The target is a response regulatory domain-containing protein from Spirochaetota.

Target sequence: MTKSYLYRKILIIEDDEIFLKPLVKFLTTNQFQVNIANNALTGIDLQDNIKFDIIITDLRMEGMSGAEAITKISAKYPDSKIIVVSGFVKEDEEFKQIKNNTQVCAVYEKPVDFNELLDKIKESL

Starting antibody Fv, numbered sequentially along each chain: VH: EVQLVESGGGLVQPGGSLRLSCAASGFTYSYYDMHWVRQAPGKGLEWVAYIDIGDGNTYYADSVKGRFTISADTSKNTAYLQMNSLRAEDTAVYYCARLTTFIVPDDEDLYYWGQGTLVTVSS VL: DIQMTQSPSSLSASVGDRVTITCRASQSISYNLAWYQQKPGKAPKLLIYSYFFLASGVPSRFSGSRSGTDFTLTISSLQPEDFATYYCQQDLKPPYTFGQGTKVEIK

In silico complex, binder last:
């Protein structure tokens, strides 16, 4: 039996490498395949036809609002569940747009308990 | 044990053709990108082509587009590089490599290279 | 196409030295940078993937870092087995271009 589809696929869009590195190690230890990108534009510029089960994304993107980033991510990956993990969450009109996106299943402010994040990932699969 | 074994290299005249094979054994991970990378004598590494075994998508370096075709036979765990219209500048050791862009839990089965097969294109 | 400019092309060092090799991408490649070691007559061996993660079995004296499009391979204390040629490769999108290589020689 091959192992090629044993692991669910996660994309992490995150530019804070201090947060990113331990998260990648945590998720791969928990048997996920992980791809990483430092901004939303790079995250949607990956090879065609990659399907991710979960996309974990920060909202802080240079040159792009958080709502624009979520819109572009959800358009590229329409079957993925999106979990937002951000260092600062402001409950404004942009935040409402983000939460209204049907693919966004959670929003967390950093720091986040990785076990809590893992539980949410498993609920969303 | 994990192995990638290239074969099919040799001496060929300009304009000729060769087919390289890359036989894989001992792997448990069936979805991967299979790459060909070449190295001219005394020169650096040059990426040539890849195939995504899962969906069959292929990509080629500009220097080989239209002349080289990468394919795979998953029942034989073998990738192929069909090289047509060979030129002197195609002379190199050709490596096959099993790679992925994903960070995976068990990377011991990934990131393997064969030992290479020499292709010499000379009149 | 994304160009990978590697420097220096060669360097001489002694056992125990700290060695740094740099690689610059012509455009953003996010984190998609691998480092390889190649000894004469041998296939390349992966050292580091996703710019920073050590491949299985690679000694901890090897490390990778990034600042923008500038990537660095560091060998903290050079060992006799580390004399080799080193290559970077971007793996964001095809063509998956390599740097020109850095030969590390014994002083």
């Amino acid at each position: 039996m091959t192992k090629s589809y044993l692991y669910r696929k996660i994309l992490i869009i995150e530019d804070d490498e201090i947060f990113l590195k331990p998260l990648v190690k945590f998720l791969t230890t928990n048997q996920f395949q992980v791809n990483i990108a430092n901004n939303a534009l790079t995250g949607i510029d990956l090879q065609d036809n990659i399907k991710f089960d979960i996309i974990i994304t920060d909202l802080r993107m240079e040159g792009m609002s958080g709502a624009e980033a979520i819109t572009k991510i959800s358009a590229k990956y329409p079957d993925s569940k999106i979990i937002v993990v951000s260092g600062f969450v402001k409950e404004d009109e942009e935040f409402k747009q983000i939460k209204n996106n049907t693919q966004v299943c959670a929003v967390y402010e950093k720091p986040v308990d990785f076990n809590e994040l893992l539980d949410k990932i498993k609920e969303s699969l | 044990e994990v192995q990638l074994v290239e074969s099919g290299g040799g001496l060929v005249q300009p304009g000729g053709s060769l087919r390289l094979s890359c036989a894989a054994s001992g792997f448990t991970y069936s979805y991967y990108d299979m790459h060909w990378v070449r190295q001219a004598p005394g020169k650096g590494l040059e990426w040539v082509a890849y195939i995504d075994i899962g969906d069959g998508n292929t990509y080629y370096a500009d220097s080989v587009k239209g002349r080289f075709t990468i394919s795979a036979d998953t029942s034989k765990n073998t990738a192929y590089l069909q090289m047509n219209s060979l030129r002197a500048e195609d002379t190199a050791v050709y490596y096959c490599a099993r790679l992925t862009t994903f960070i995976v839990p068990d990377d011991e089965d990934l990131y393997y290279w064969g030992q290479g097969t020499l292709v010499t294109v000379s009149s | 196409d994304i160009q990978m400019t590697q420097s220096p092309s060669s360097l001489s060092a002694s056992v125990g030295d700290r060695v740094t090799i740099t690689c610059r991408a012509s455009q953003s490649i996010s984190y998609n940078l691998a480092w390889y070691q190649q000894k004469p007559g041998k296939a390349p061996k992966l050292l580091i993937y996703s710019y920073f993660f050590l491949a299985s079995g690679v000694p901890s004296r090897f490390s990778g870092s990034r600042s923008g499009t500038d990537f660095t391979l560091t060998i903290s204390s050079l060992q006799p087995e580390d004399f080799a040629t080193y290559y970077c490769q971007q793996d964001l999108k095809p063509p998956y271009t390599f740097g020109q290589g850095t030969k590390v020689e014994i002083k």

All structures and outcomes here come from computational prediction, and none was measured in an experiment.

## Step 1: light Y31N

Light Y31N, in CDR-L1, comes out far behind the starting design in the prediction. The tyrosine hydrogen-bonds to the backbone of target E14 and lies against target E17, L20, I36, A37 and N38. Asparagine reaches only I36, and contacts made by light Y51 and F53 also go. A small polar side chain probably cannot fill this broad, partly hydrophobic site. The starting design remains the reference.

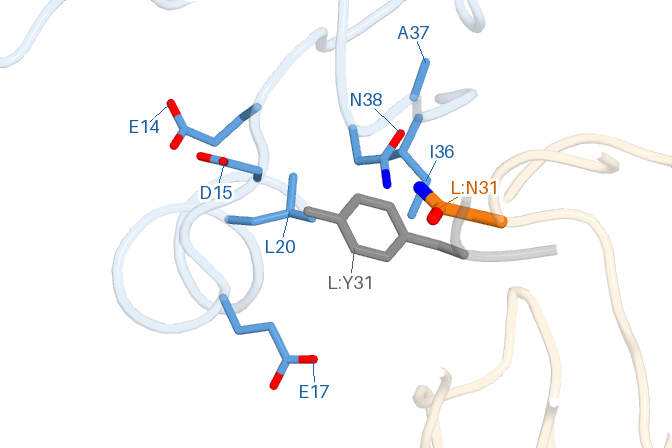
Light Y31N near target E14, L20 and I36, with the old side chain gray, the new one orange and target residues blue. Throughout, dashed lines are the polar contacts of just the one model drawn; the discussion ignores those that don't recur across predictions.

## Step 2: heavy F102N + heavy D106L + light Y31I

With heavy F102N + heavy D106L in CDR-H3 and light Y31I, the model finds binding far less likely. In the reference, heavy F102 covers target K9, Q33, V34, N35 and F52, and heavy D106 hydrogen-bonds to target Y7. The variant cannot be placed reliably, so its contacts are unknown. Losing both aromatic rings is a plausible cause, but the replacements cannot be judged separately. None is kept.

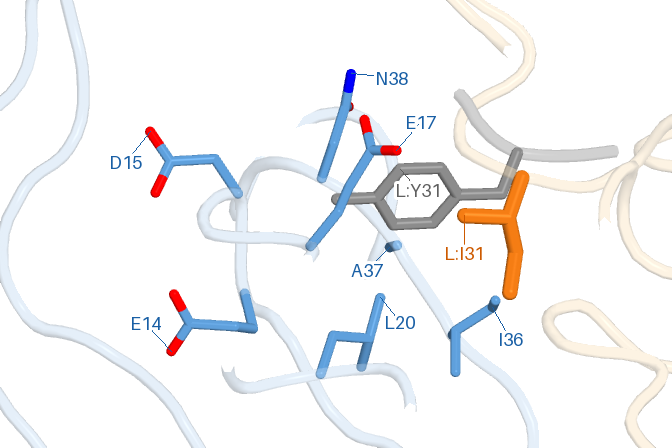
Light Y31I laid onto the earlier design's pose, near target E14, L20 and I36.

## Step 3: heavy Y29F

Heavy Y29F, in CDR-H1, comes out ahead in the prediction. The tyrosine touches target K3 and hydrogen-bonds to target Q33, whereas phenylalanine, lacking the hydroxyl, makes no lasting contact. The pose shifts, and heavy F102 trades target K9, V34 and N35 for S4. These contacts do not explain the gain. The variant becomes the reference.

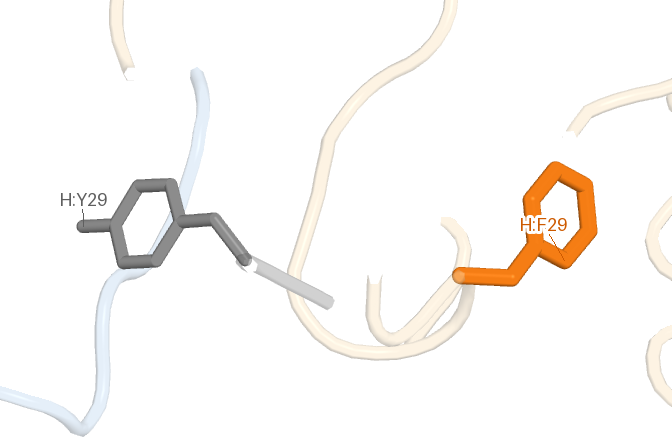
Heavy Y29F, with the old binder laid onto the new pose and no target residue close enough to draw.

## Step 4: heavy T101I

The model puts heavy T101I, in CDR-H3, behind the reference. Threonine only grazes target N35 and D48. Isoleucine rests against target N35 and I50 and adds a backbone hydrogen bond to N35, while the pose moves and heavy F102 regains target K9 and N35 but leaves S4. The added contacts do not account for the loss, though a small hydroxyl side chain may suit these polar neighbors better. Threonine stays.

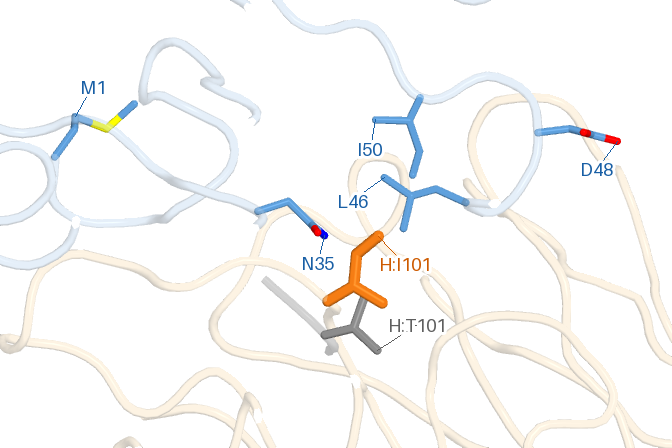
Heavy T101I beside target N35, D48 and I50.

## Step 5: light P94K

Light P94K, in CDR-L3, makes binding more likely by the model. Proline simply leans on target Q47. Lysine keeps that contact, adds a backbone hydrogen bond to Q47 and forms a salt bridge with target D48. Nearby contacts rearrange too, with heavy F102 settling against target N35 and I50. A long, positive side chain meeting an acidic loop residue is the likely benefit, and this design is the new reference.

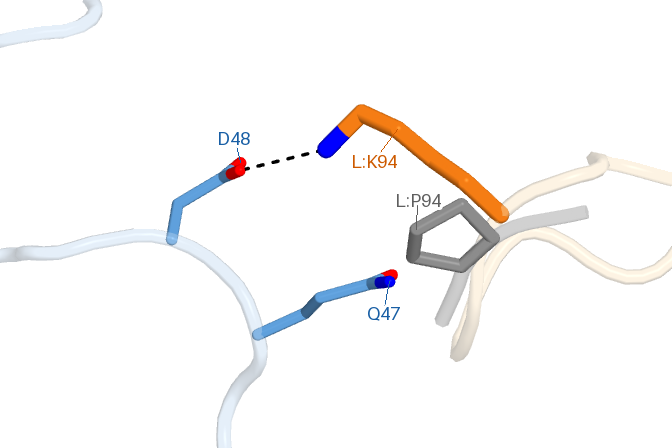
Light P94K beside target Q47 and D48.

## Step 6: heavy D52T + light Y31F + light K94Y

Heavy D52T + light Y31F + light K94Y falls far behind in the prediction. Heavy position 52, in CDR-H2, loses a faint contact with target T2. Light F31 retains much of the tyrosine's packing but loses target E17 and the hydrogen bond to target E14. Light Y94 holds neither target Q47 nor D48. The missing polar bonds probably matter, although their shares cannot be separated. The reference stands.

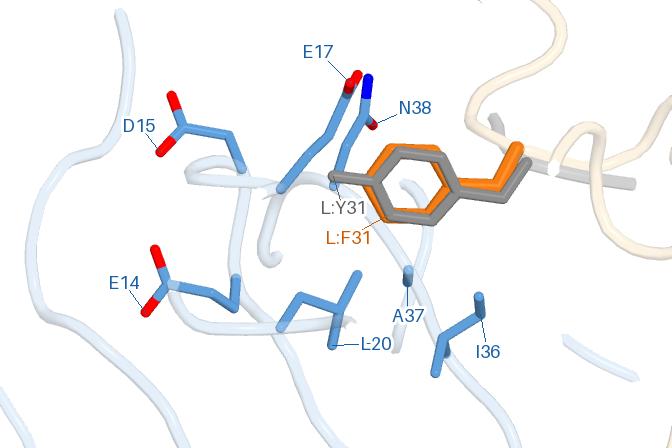
Light Y31F among target E14, E17, L20, I36, A37 and N38.

## Step 7: heavy V104P

Heavy V104P, in CDR-H3, comes out level with the reference in the prediction. Valine brushes target T28 and Q33, and proline brushes T28 and F32. With so little contact either way, the position seems to tolerate a more rigid residue without profiting from it. Valine is retained.

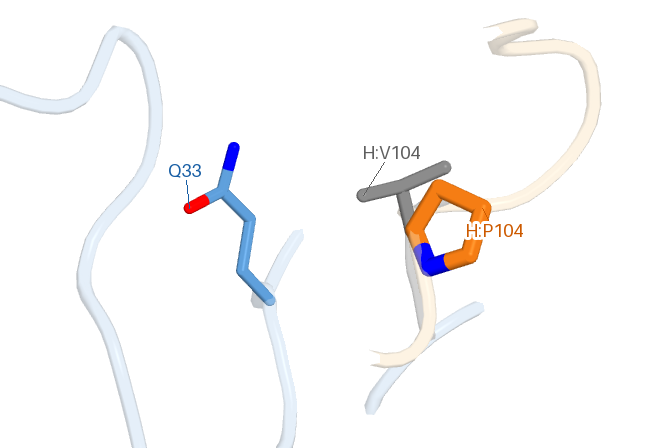
Heavy V104P near target Q33.

## Step 8: light L92N

By the model, light L92N in CDR-L3 is much less likely to bind. Leucine lightly touches target T42, L46 and Q47, and asparagine just reaches T42 and D45. Such weak contacts hardly explain so large a drop. Leucine may supply nonpolar cover near target L46 or support its own loop, and it stays in place.

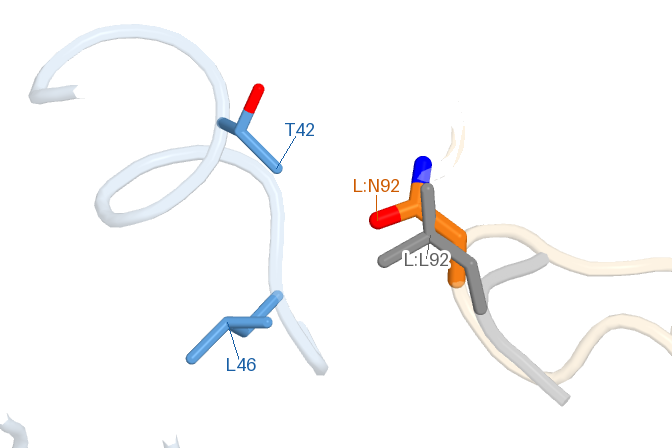
Light L92N near target T42 and L46.

## Step 9: heavy D33I

Heavy D33I, in CDR-H1, trails the reference in the prediction. The aspartate sits close to the like charge of target D48, while isoleucine only skims target K3 and Q47. Removing an apparent repulsion might be expected to help, so the contacts leave this result unexplained. The replacement is dropped.

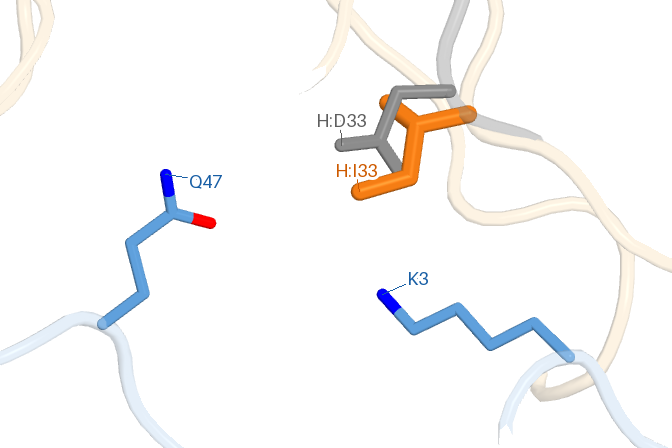
Heavy D33I near target K3 and Q47.

## Step 10: heavy D52N + heavy G54D + heavy L110A

Heavy D52N + heavy G54D in CDR-H2, together with heavy L110A in CDR-H3, moves ahead in the prediction. None of the new residues holds a steady contact, and of the old ones only heavy D52 grazed the target, at T2. Elsewhere, heavy I103 loses target I36 and light Y51 loses its hydrogen bond to target K21. The gain may be indirect, perhaps through loop shape, and this step cannot assign it to one replacement. All three enter the reference.

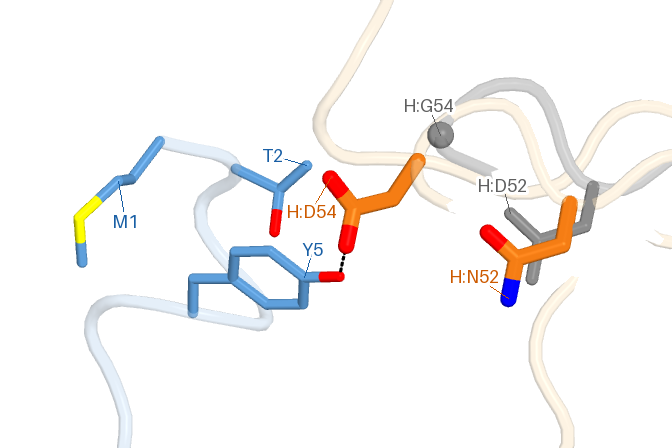
Heavy G54D and heavy D52N near target M1, T2 and Y5.

## Step 11: heavy D54P

Heavy D54P leaves the predicted chance of binding about the same. Neither residue engages the target steadily, and heavy Y31 loses its contact with target T2 at no evident cost. This CDR-H2 position appears permissive. The reference keeps aspartate.

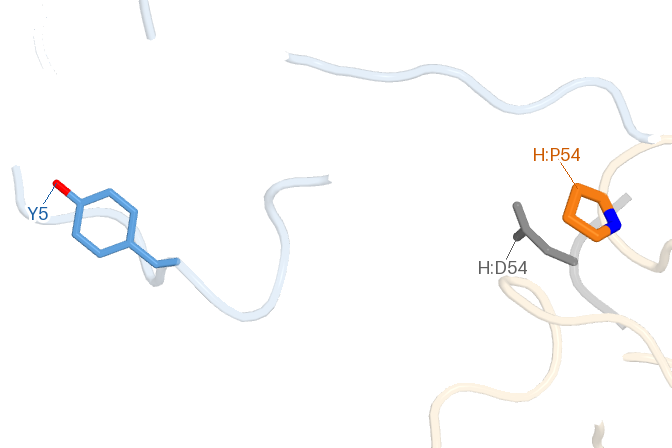
Heavy D54P near target Y5.

## Step 12: heavy Y31L + heavy F102Y + heavy P105H

The prediction places heavy Y31L + heavy F102Y + heavy P105H far behind. The pose shifts, and heavy L31 in CDR-H1 lacks the tyrosine's contact with target T2. In CDR-H3, heavy F102 spans target K9, Q33, V34, N35, I50 and F52, but tyrosine keeps only Q33. Heavy H105 leaves the proline's site at target Y7, Q31 and F32 for T28 and T29. The loop seems to lose its seating, though no single replacement can be blamed. The reference is unchanged.

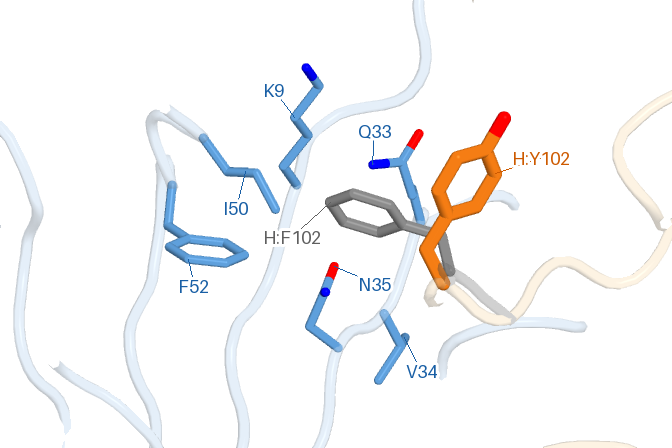
Heavy F102Y beside target K9, Q33, V34, N35, I50 and F52.

## Step 13: heavy Y32Q + heavy P105Q + heavy D107L

Heavy Y32Q + heavy P105Q + heavy D107L is less likely to bind, according to the model. Heavy Q32, in CDR-H1, gives up the tyrosine's contact with target T2. Heavy Q105 hydrogen-bonds to target Q31 but loses the proline's packing, and heavy position 107 stays out of steady contact. Proline's compact ring may suit aromatic target Y7 and F32 better, but it is never replaced alone. The set is discarded.

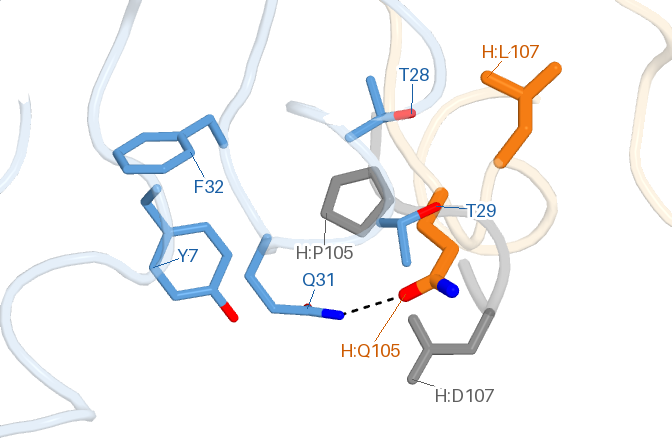
Heavy P105Q and heavy D107L near target Y7, Q31 and F32.

## Step 14: heavy D54G

Restoring glycine with heavy D54G makes no clear difference in the prediction. Neither side of the swap has a stable target contact. This suggests that the gain in step 10 comes from heavy D52N, heavy L110A or both. Aspartate remains in the reference.

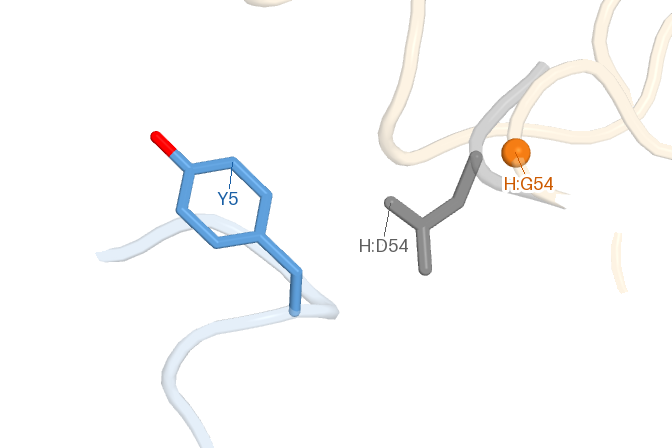
Heavy D54G near target Y5.

## Step 15: light K94S

Light K94S comes out far behind in the prediction. Serine scarcely reaches target Q47, losing both the backbone hydrogen bond and the salt bridge to target D48. A new salt bridge between heavy D106 and target K25 does not compensate. Since proline, tyrosine and serine all lack lysine's charge, the pairing with D48 probably matters. Lysine stays.

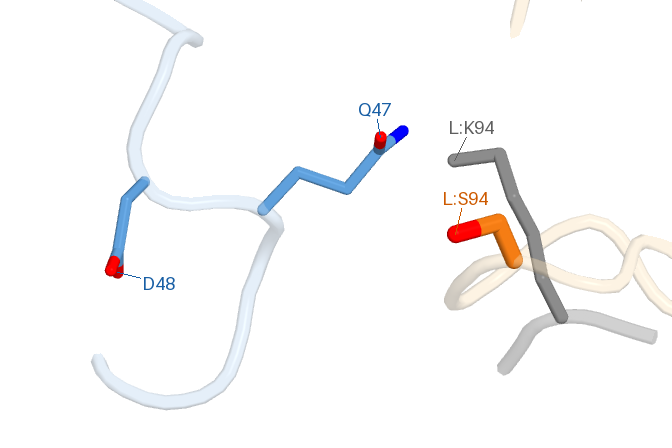
Light K94S beside target Q47 and D48.

## What the target wants

The best design is the reference from step 10. It carries heavy Y29F + heavy D52N + heavy G54D + heavy L110A + light P94K and comes out far ahead of the start, with a confidently predicted interface.

Final sequence: VH: EVQLVESGGGLVQPGGSLRLSCAASGFTFSYYDMHWVRQAPGKGLEWVAYINIDDGNTYYADSVKGRFTISADTSKNTAYLQMNSLRAEDTAVYYCARLTTFIVPDDEDAYYWGQGTLVTVSS VL: DIQMTQSPSSLSASVGDRVTITCRASQSISYNLAWYQQKPGKAPKLLIYSYFFLASGVPSRFSGSRSGTDFTLTISSLQPEDFATYYCQQDLKKPYTFGQGTKVEIK

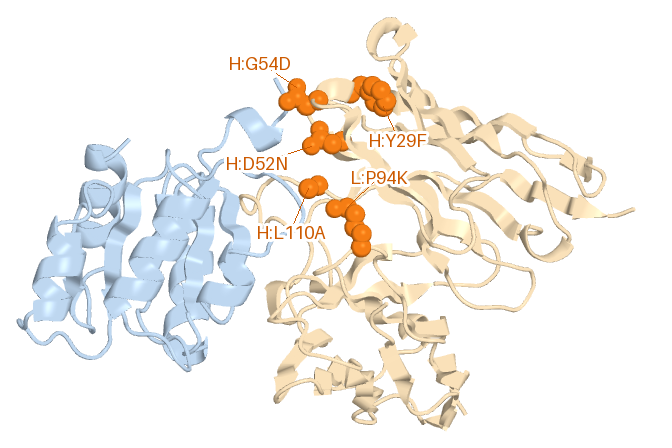
The final complex, with the target pale blue, the binder pale orange and side chains that differ from the start as orange spheres.

The predictions favor tyrosine at light 31, with its ring against target L20 and I36 and a hydrogen bond to the E14 backbone, and lysine at light 94, facing target Q47 and D48. They also prefer leucine at light 92, threonine at heavy 101, phenylalanine at heavy 29 and aspartate at heavy 33, for reasons the contacts leave uncertain.

In CDR-H3, nonpolar heavy F102, I103 and P105 carry the interface around the target's Q33 to N35 strand, with I103 hydrogen-bonding backbone to backbone with target V34. Light Y51 and R66 engage target E17. Keeping these looks sensible, although heavy F102 and P105 are changed only in combinations and the others are untested.

Heavy 54 and 104 tolerate the replacements tried. The model disfavors small polar residues at light 31, 92 and 94, and adding contacts or removing a like-charge pair does not by itself improve predicted binding.